Student: The target is a glutaredoxin-like protein, a C5orf63 homolog from Nematocera. Its sequence: MRRVFPWSCRRHSHRGKPTVTLFSTEACTLCHDVVQELQPFQERIELEVVDIGRKENVRFLRLYRYDIPVIFLNGEFISEHRLNLQLFRRKLEEFELYE

The starting minibinder: QSLEERKEEAVRLLERMREAALARGDSGAVERYSRAIELLAAVKEEDIEKLDMFFDAIEEIVEKEGEFSPEDEANIEFILKVGFIFVQEIMAAQ

Here is the predicted structure of the unmutated complex.
Amino acid sequence: MRRVFPWSCRRHSHRGKPTVTLFSTEACTLCHDVVQELQPFQERIELEVVDIGRKENVRFLRLYRYDIPVIFLNGEFISEHRLNLQLFRRKLEEFELYE
Amino acid sequence: QSLEERKEEAVRLLERMREAALARGDSGAVERYSRAIELLAAVKEEDIEKLDMFFDAIEEIVEKEGEFSPEDEANIEFILKVGFIFVQEIMAAQ
């Protein structure tokens, strides 16, 4: 079942770079791997890292505490635990083609 | 610093927060901190259920307390970080 993006406001622009939202913690080695895998795309995306270990983000603990890293592209769920690079590339290309 | 040393430090921080709650007469907070202390002190690398209960206890503390001093906010964040290190250890052992 797909995960629903938790923000009430959209994190993309109609004509700008899409936002990748990564739910993570500081102690998460898989999250670090995802950041590294996203480096080739850094000029095509805006990366927003949401640290669910911060007090202001504890509302996400129920959603993600065993599933981090959790990755969204412009509010669309991509994957959890690892970056699904094939799906990510396809969705990024779709955004860039139809923006 | 080992995971057990980090856990012991997190327990000591919770104990200090509990003492502050006791000093201000907040018996609800005392109970919430006591529960979190019990759970964290007992968590083992293979005990996903206890770790889950610990995270629930921390979420309740944050929900009920509302605002923390900057020091207490940092303490809560350190305590959560220790919890996530246990998550990593449990998942790596799978």

What is the site like?

Tutor: It is mostly loops, with a helical stretch carrying the target's V58, L61 and R62. The binder's third and fourth helices face it. Structures and binding outcomes here are all predictions, unsupported by experiment. Each step mutates the template, the best design so far.

Student: Binder E59 touches target L61 and forms salt bridges with R62 and R65, while binder L80 rests on target G53. Is E59D+L80V likely to make the binder stickier?

Tutor: No, likely far less sticky, with no reliable placement. Both side chains shorten and may fall short of their partners.

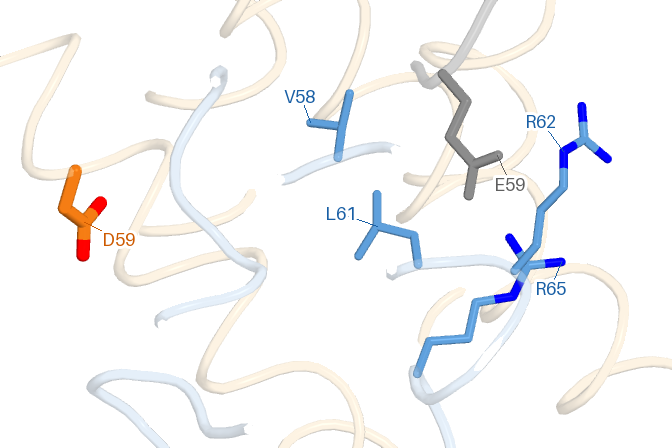
E59D overlaid on the earlier pose near target V58, L61, R62 and R65, with old side chain gray, new orange and target blue. Each close-up shows one of several predicted models, with close polar atoms joined by dashes; a bond that most other predictions lack is treated as absent in the text.

Student: Binder E77 meets target R54 and K55, near the like-charged E56; M91 has no steady partner. Does E77H+M91K compromise binding?

Tutor: No, it's a predicted improvement and becomes the template. H77 hydrogen-bonds to target D51, and K91 grazes target Y66, I68 and H81. Either could be responsible.

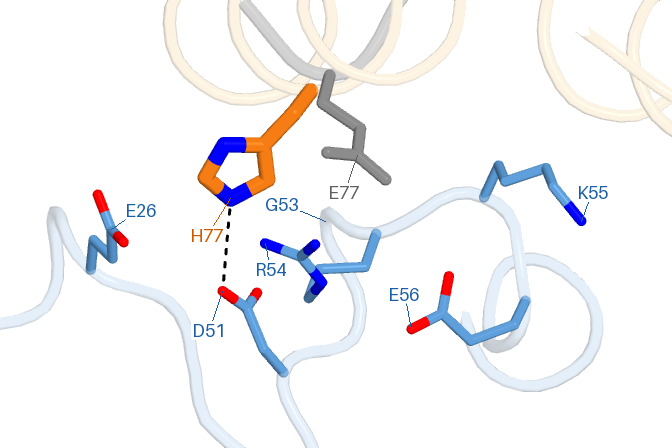
E77H near target E26, D51, G53, R54, K55 and E56.

Student: Binder L51 only brushes target Y66. How does L51R affect the thermodynamic favourability of binding?

Tutor: It drops sharply in the prediction. Arginine hydrogen-bonds to Y66, but binder E59 loses its salt bridge to target R65. Leucine may help support the binder's own fold.

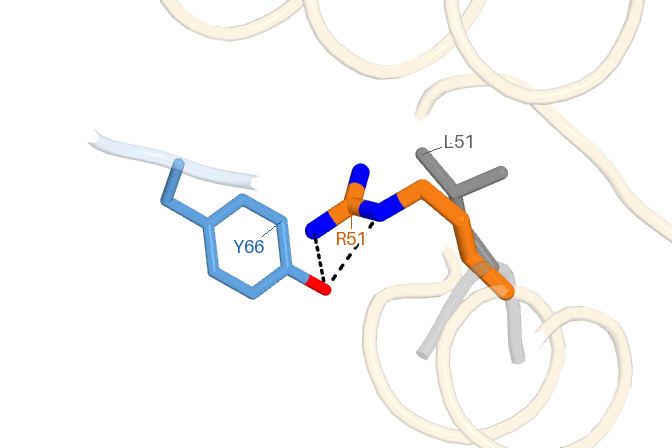
L51R beside target Y66.

Student: Binder F55 lies against target L61 and R65. Could F55D weaken the interaction?

Tutor: Yes, it likely weakens it greatly, leaving no credible pose. Aspartate probably cannot replace a ring covering leucine and arginine's hydrocarbon stem.

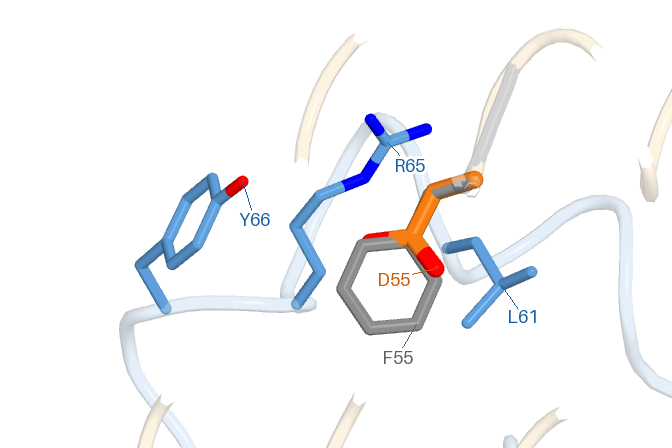
F55D overlaid on the earlier pose near target L61, R65 and Y66.

Student: Binder F68 touches target K55, and F84 contacts target T25, I52, L61, R65 and I68. Is F68M+F84L likely to make it stickier?

Tutor: Yes, likely stickier, so both are kept. M68 still touches K55, while L84 keeps I52 and L61. Smaller hydrophobic residues may settle more easily, though neither mutation is isolated.

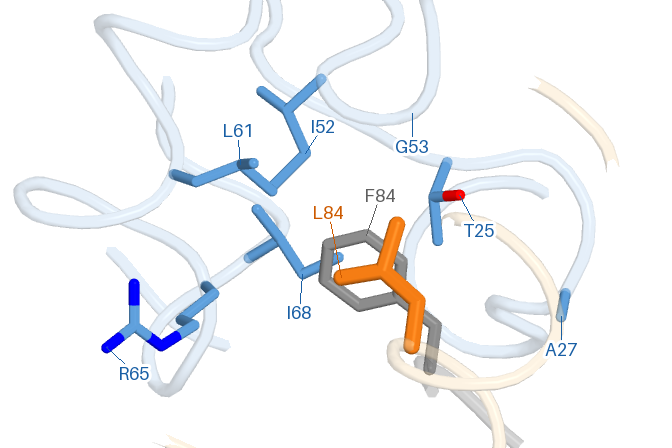
F84L near target T25, I52, L61, R65 and I68.

Student: Binder L80 now touches target G53 and L61, and L84 touches I52 and L61. Does L80E+L84F compromise binding?

Tutor: Yes, severely in the prediction, with no dependable pose. Earlier templates accommodate F84, so the likelier cause is placing a charge against a nonpolar patch.

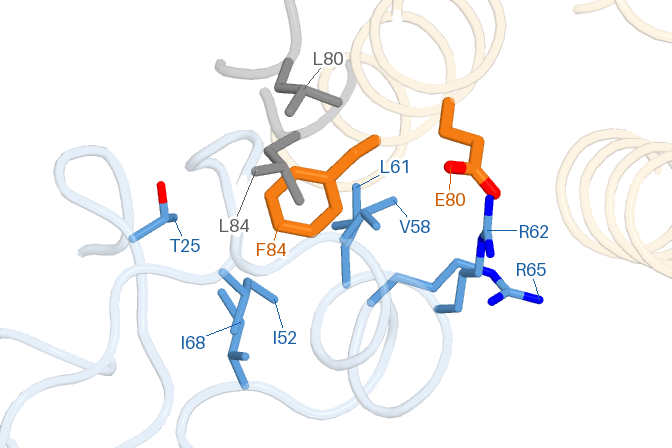
L80E+L84F near target T25, I52, V58, L61, R62, R65 and I68.

Student: Binder Q88 sits against target C28. What does Q88M do to the favourability of binding?

Tutor: It is predicted to go up, and M88 joins the template. Methionine reaches target A27, C28 and I68, a nonpolar group that probably suits it better than an amide.

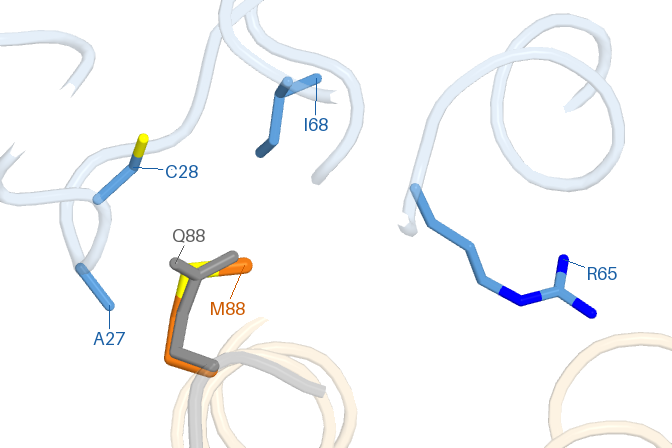
Q88M near target A27, C28, R65 and I68.

Student: Binder K91 leans on target Y66 and hydrogen-bonds to its backbone. Could K91Q weaken the interaction?

Tutor: Yes, it likely does. Glutamine keeps both contacts, but binder M88 loses target I68 and V87 loses R65. Lysine's length or charge may help seat this helix.

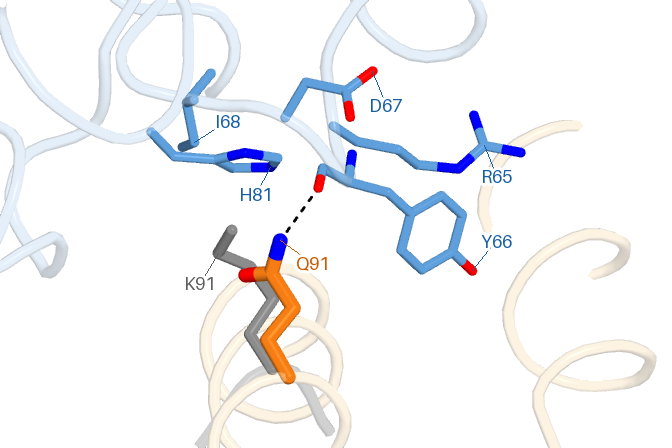
K91Q near target R65, Y66, D67, I68 and H81.

Student: Binder V62 contacts target K55 and V58, and I85 skims target A27. Is V62P+I85F likely to be stickier?

Tutor: No, likely much less sticky. F85 rests on A27, but P62 has no stable contact. Proline may distort the third helix, though F85 could share the blame.

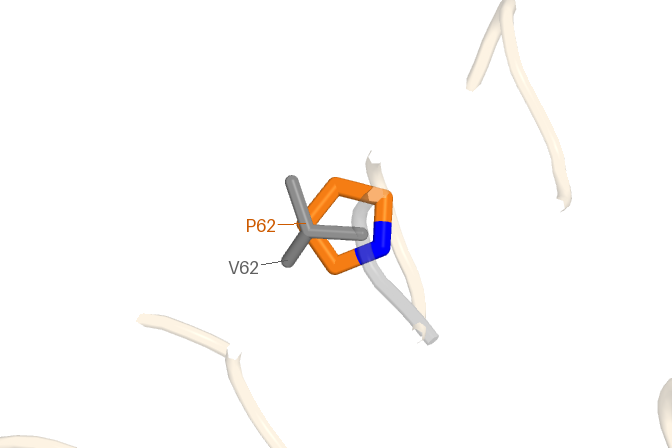
V62P with the old binder overlaid on the new pose and no target residue near enough to draw.

Student: Binder L51 grazes target Y66, while L84 nestles against target T25, I52 and L61. Does L51H+L84P compromise binding?

Tutor: Yes, heavily, by prediction, and no convincing pose emerges. Proline probably disrupts the fourth helix, and losing L51 may add to the damage.

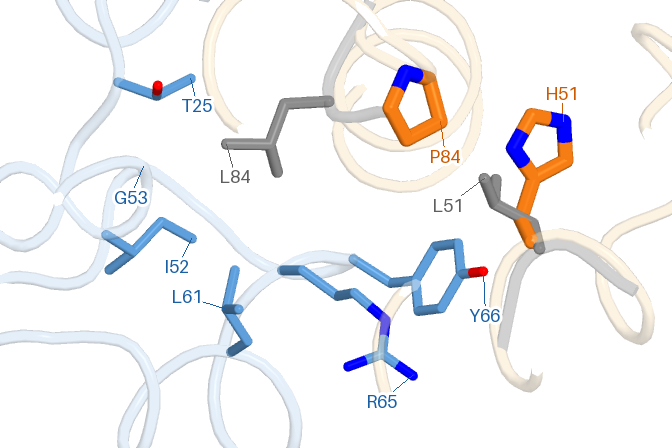
L51H+L84P overlaid on the earlier pose near target T25, I52, L61, R65 and Y66.

Student: Binder V62 touches target K55 and V58; M88 touches A27, C28 and I68. How does V62Y+M88F affect favourability?

Tutor: The predicted value falls steeply. Y62 adds a hydrogen bond to target G53's backbone, and F88 trades target A27 for T25. The contacts don't explain the drop, though the rings may be too bulky.

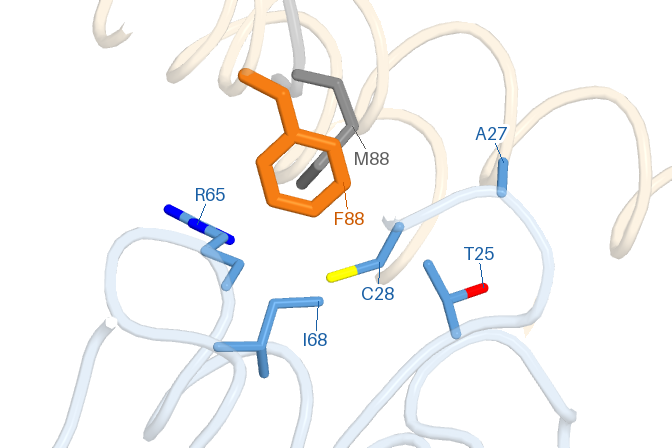
M88F near target T25, A27, C28, R65 and I68.

Student: Binder H77 hydrogen-bonds to target G53's backbone. Could H77E weaken the interaction?

Tutor: Unlikely; it should strengthen it, and E77 returns to the template. It lies along target R54 and K55 and bonds to K55's backbone, while binder K81 gains a salt bridge to target D51. Those positive target residues plausibly favor an acid, suggesting that M91K drives the earlier paired gain.

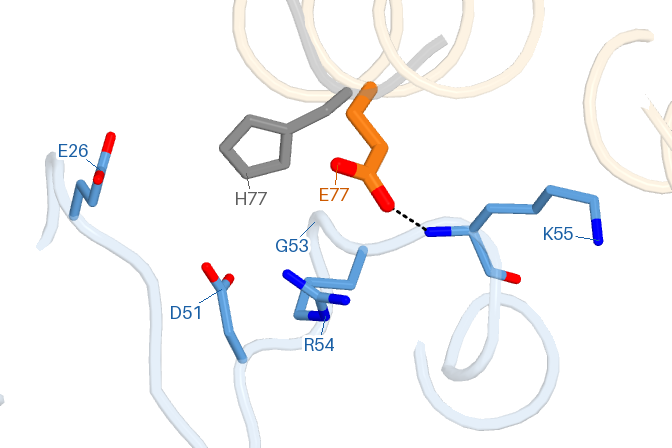
H77E near target E26, D51, G53, R54 and K55.

Student: Binder F55 covers target L61 and R65, and E77 meets R54 and K55. Is F55W+E77Y likely to be stickier?

Tutor: No, likely far less so. W55 keeps the same partners. Y77 hydrogen-bonds to target E26 and D51, while binder K81 loses its bridge to D51. Tyrosine may displace K81, but tryptophan's bulk could also matter.

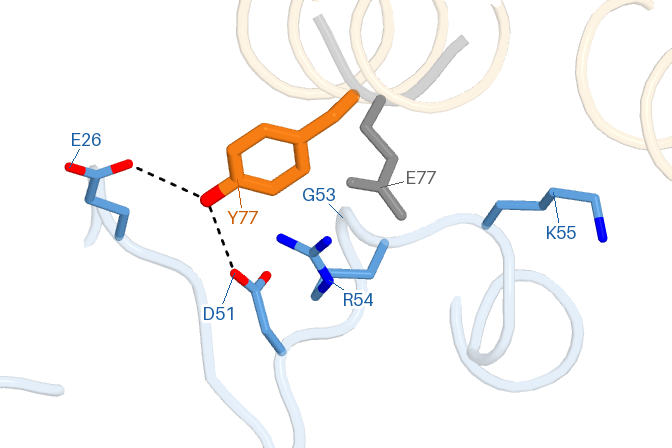
E77Y near target E26, D51, G53, R54 and K55.

Student: Binder D52 forms a salt bridge with target R65 and a hydrogen bond with Y66. Does D52E compromise binding?

Tutor: Yes, it is predicted to. Glutamate retains those contacts, so they don't explain the loss. Its extra length may fit less comfortably.

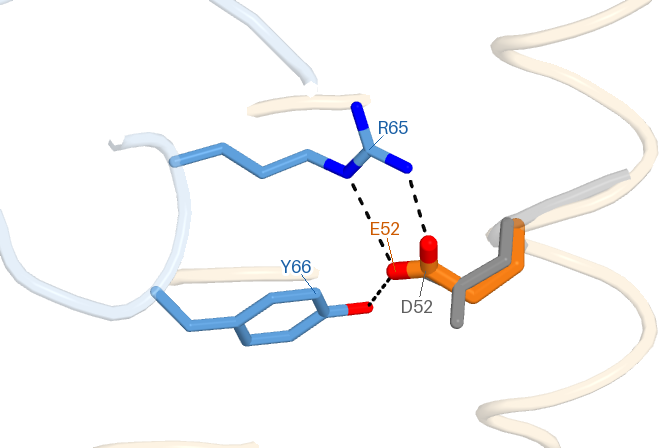
D52E beside target R65 and Y66.

Student: Binder L51 is at the edge of target Y66, and E77 lies along R54 and K55. How does favourability respond to L51E+E77H?

Tutor: It is expected to go down a long way. E51 hydrogen-bonds to Y66, but H77 keeps only R54, and binder K81's bridge to target D51 disappears. Both mutations probably contribute, since each position also suffers when it alone lacks the template's residue.

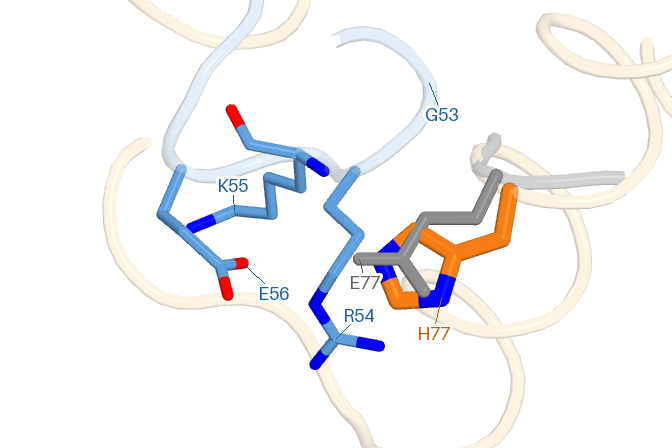
E77H near target G53, R54, K55 and E56.

Student: Could D52P, at the binder aspartate holding target R65 and Y66, weaken the interaction?

Tutor: Yes, likely by a lot. Proline scarcely reaches either residue, cannot make the polar bonds and may strain the helix.

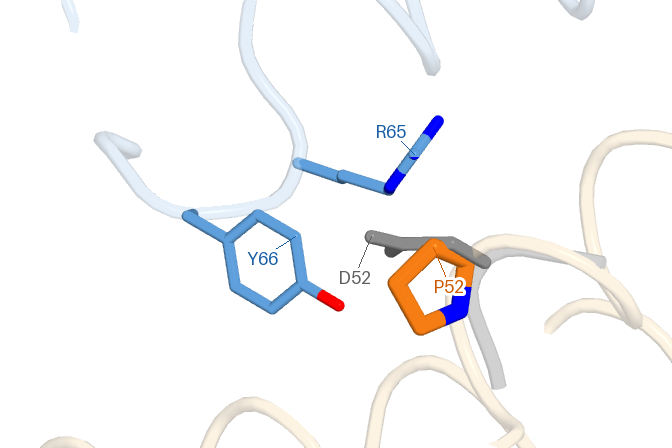
D52P beside target R65 and Y66.

Student: Binder M88 fits against target A27, C28 and I68. Is M88W likely to be stickier?

Tutor: No, likely much less sticky. Tryptophan keeps C28 but shifts to target T29 and L30, and binder K91 loses its bond to target I68's backbone. The ring seems too large for methionine's niche.

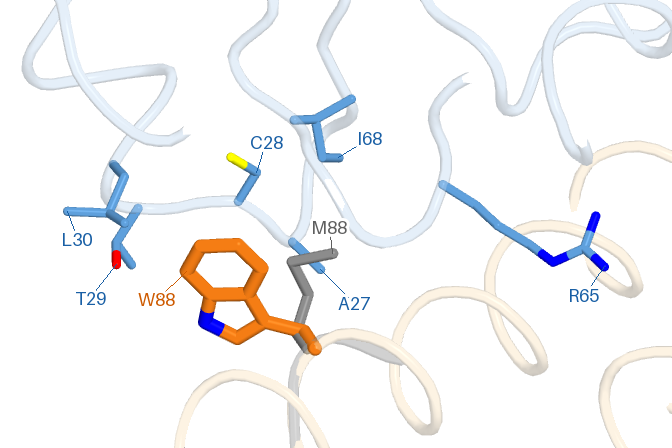
M88W near target A27, C28, T29, L30, R65 and I68.

Student: Binder D52 pairs with target R65 and Y66, and loop residue G66 just reaches target K55. Does D52N+G66K compromise binding?

Tutor: No, it roughly matches the template in the prediction and isn't kept. N52 hydrogen-bonds to both partners, and K66 remains peripheral. A short polar side chain may matter more than charge at 52, unless the mutations offset each other.

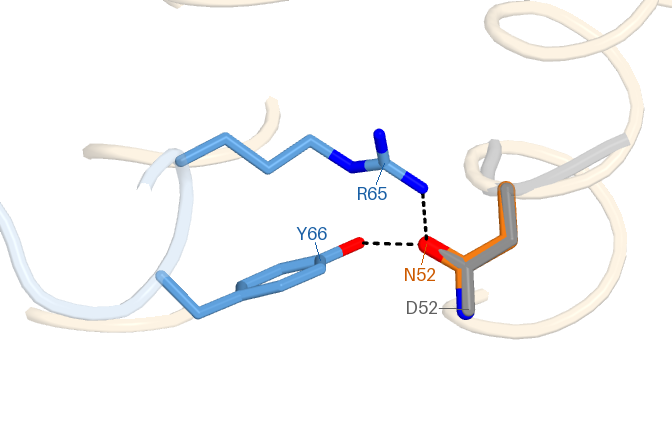
D52N beside target R65 and Y66.

Student: Which design is best overall?

Tutor: The one carrying F68M+F84L+Q88M+M91K, with E77 restored. Its interface is modelled with confidence, and it is predicted to bind far better than the start: QSLEERKEEAVRLLERMREAALARGDSGAVERYSRAIELLAAVKEEDIEKLDMFFDAIEEIVEKEGEMSPEDEANIEFILKVGLIFVMEIKAAQ

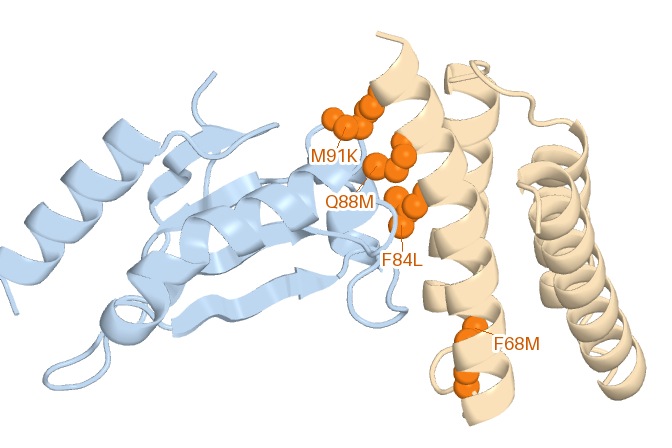
The final complex, with target pale blue, binder pale orange and side chains differing from the start as orange spheres.

Student: What does this target want from a binder?

Tutor: The predictions favor a nonpolar centre of moderate bulk: binder F55 over target L61 and R65, L80 on G53, L84 against T25, I52 and L61, and M88 against A27, C28 and I68. Binder V62 and M68 flank it near target K55.

Around that, they favor a short polar residue at binder 52 for target R65 and Y66, and acids at binder 56 and 59 for target R62. Binder E77 suits target R54 and K55, K81 pairs with target E26 and D51, and K91 reaches target H81 and the backbone of Y66 and I68.

They disfavor helix prolines, acids in the nonpolar centre, aromatic rings at binder 88 and polar replacements for binder L51, although several of these appear only in paired mutations.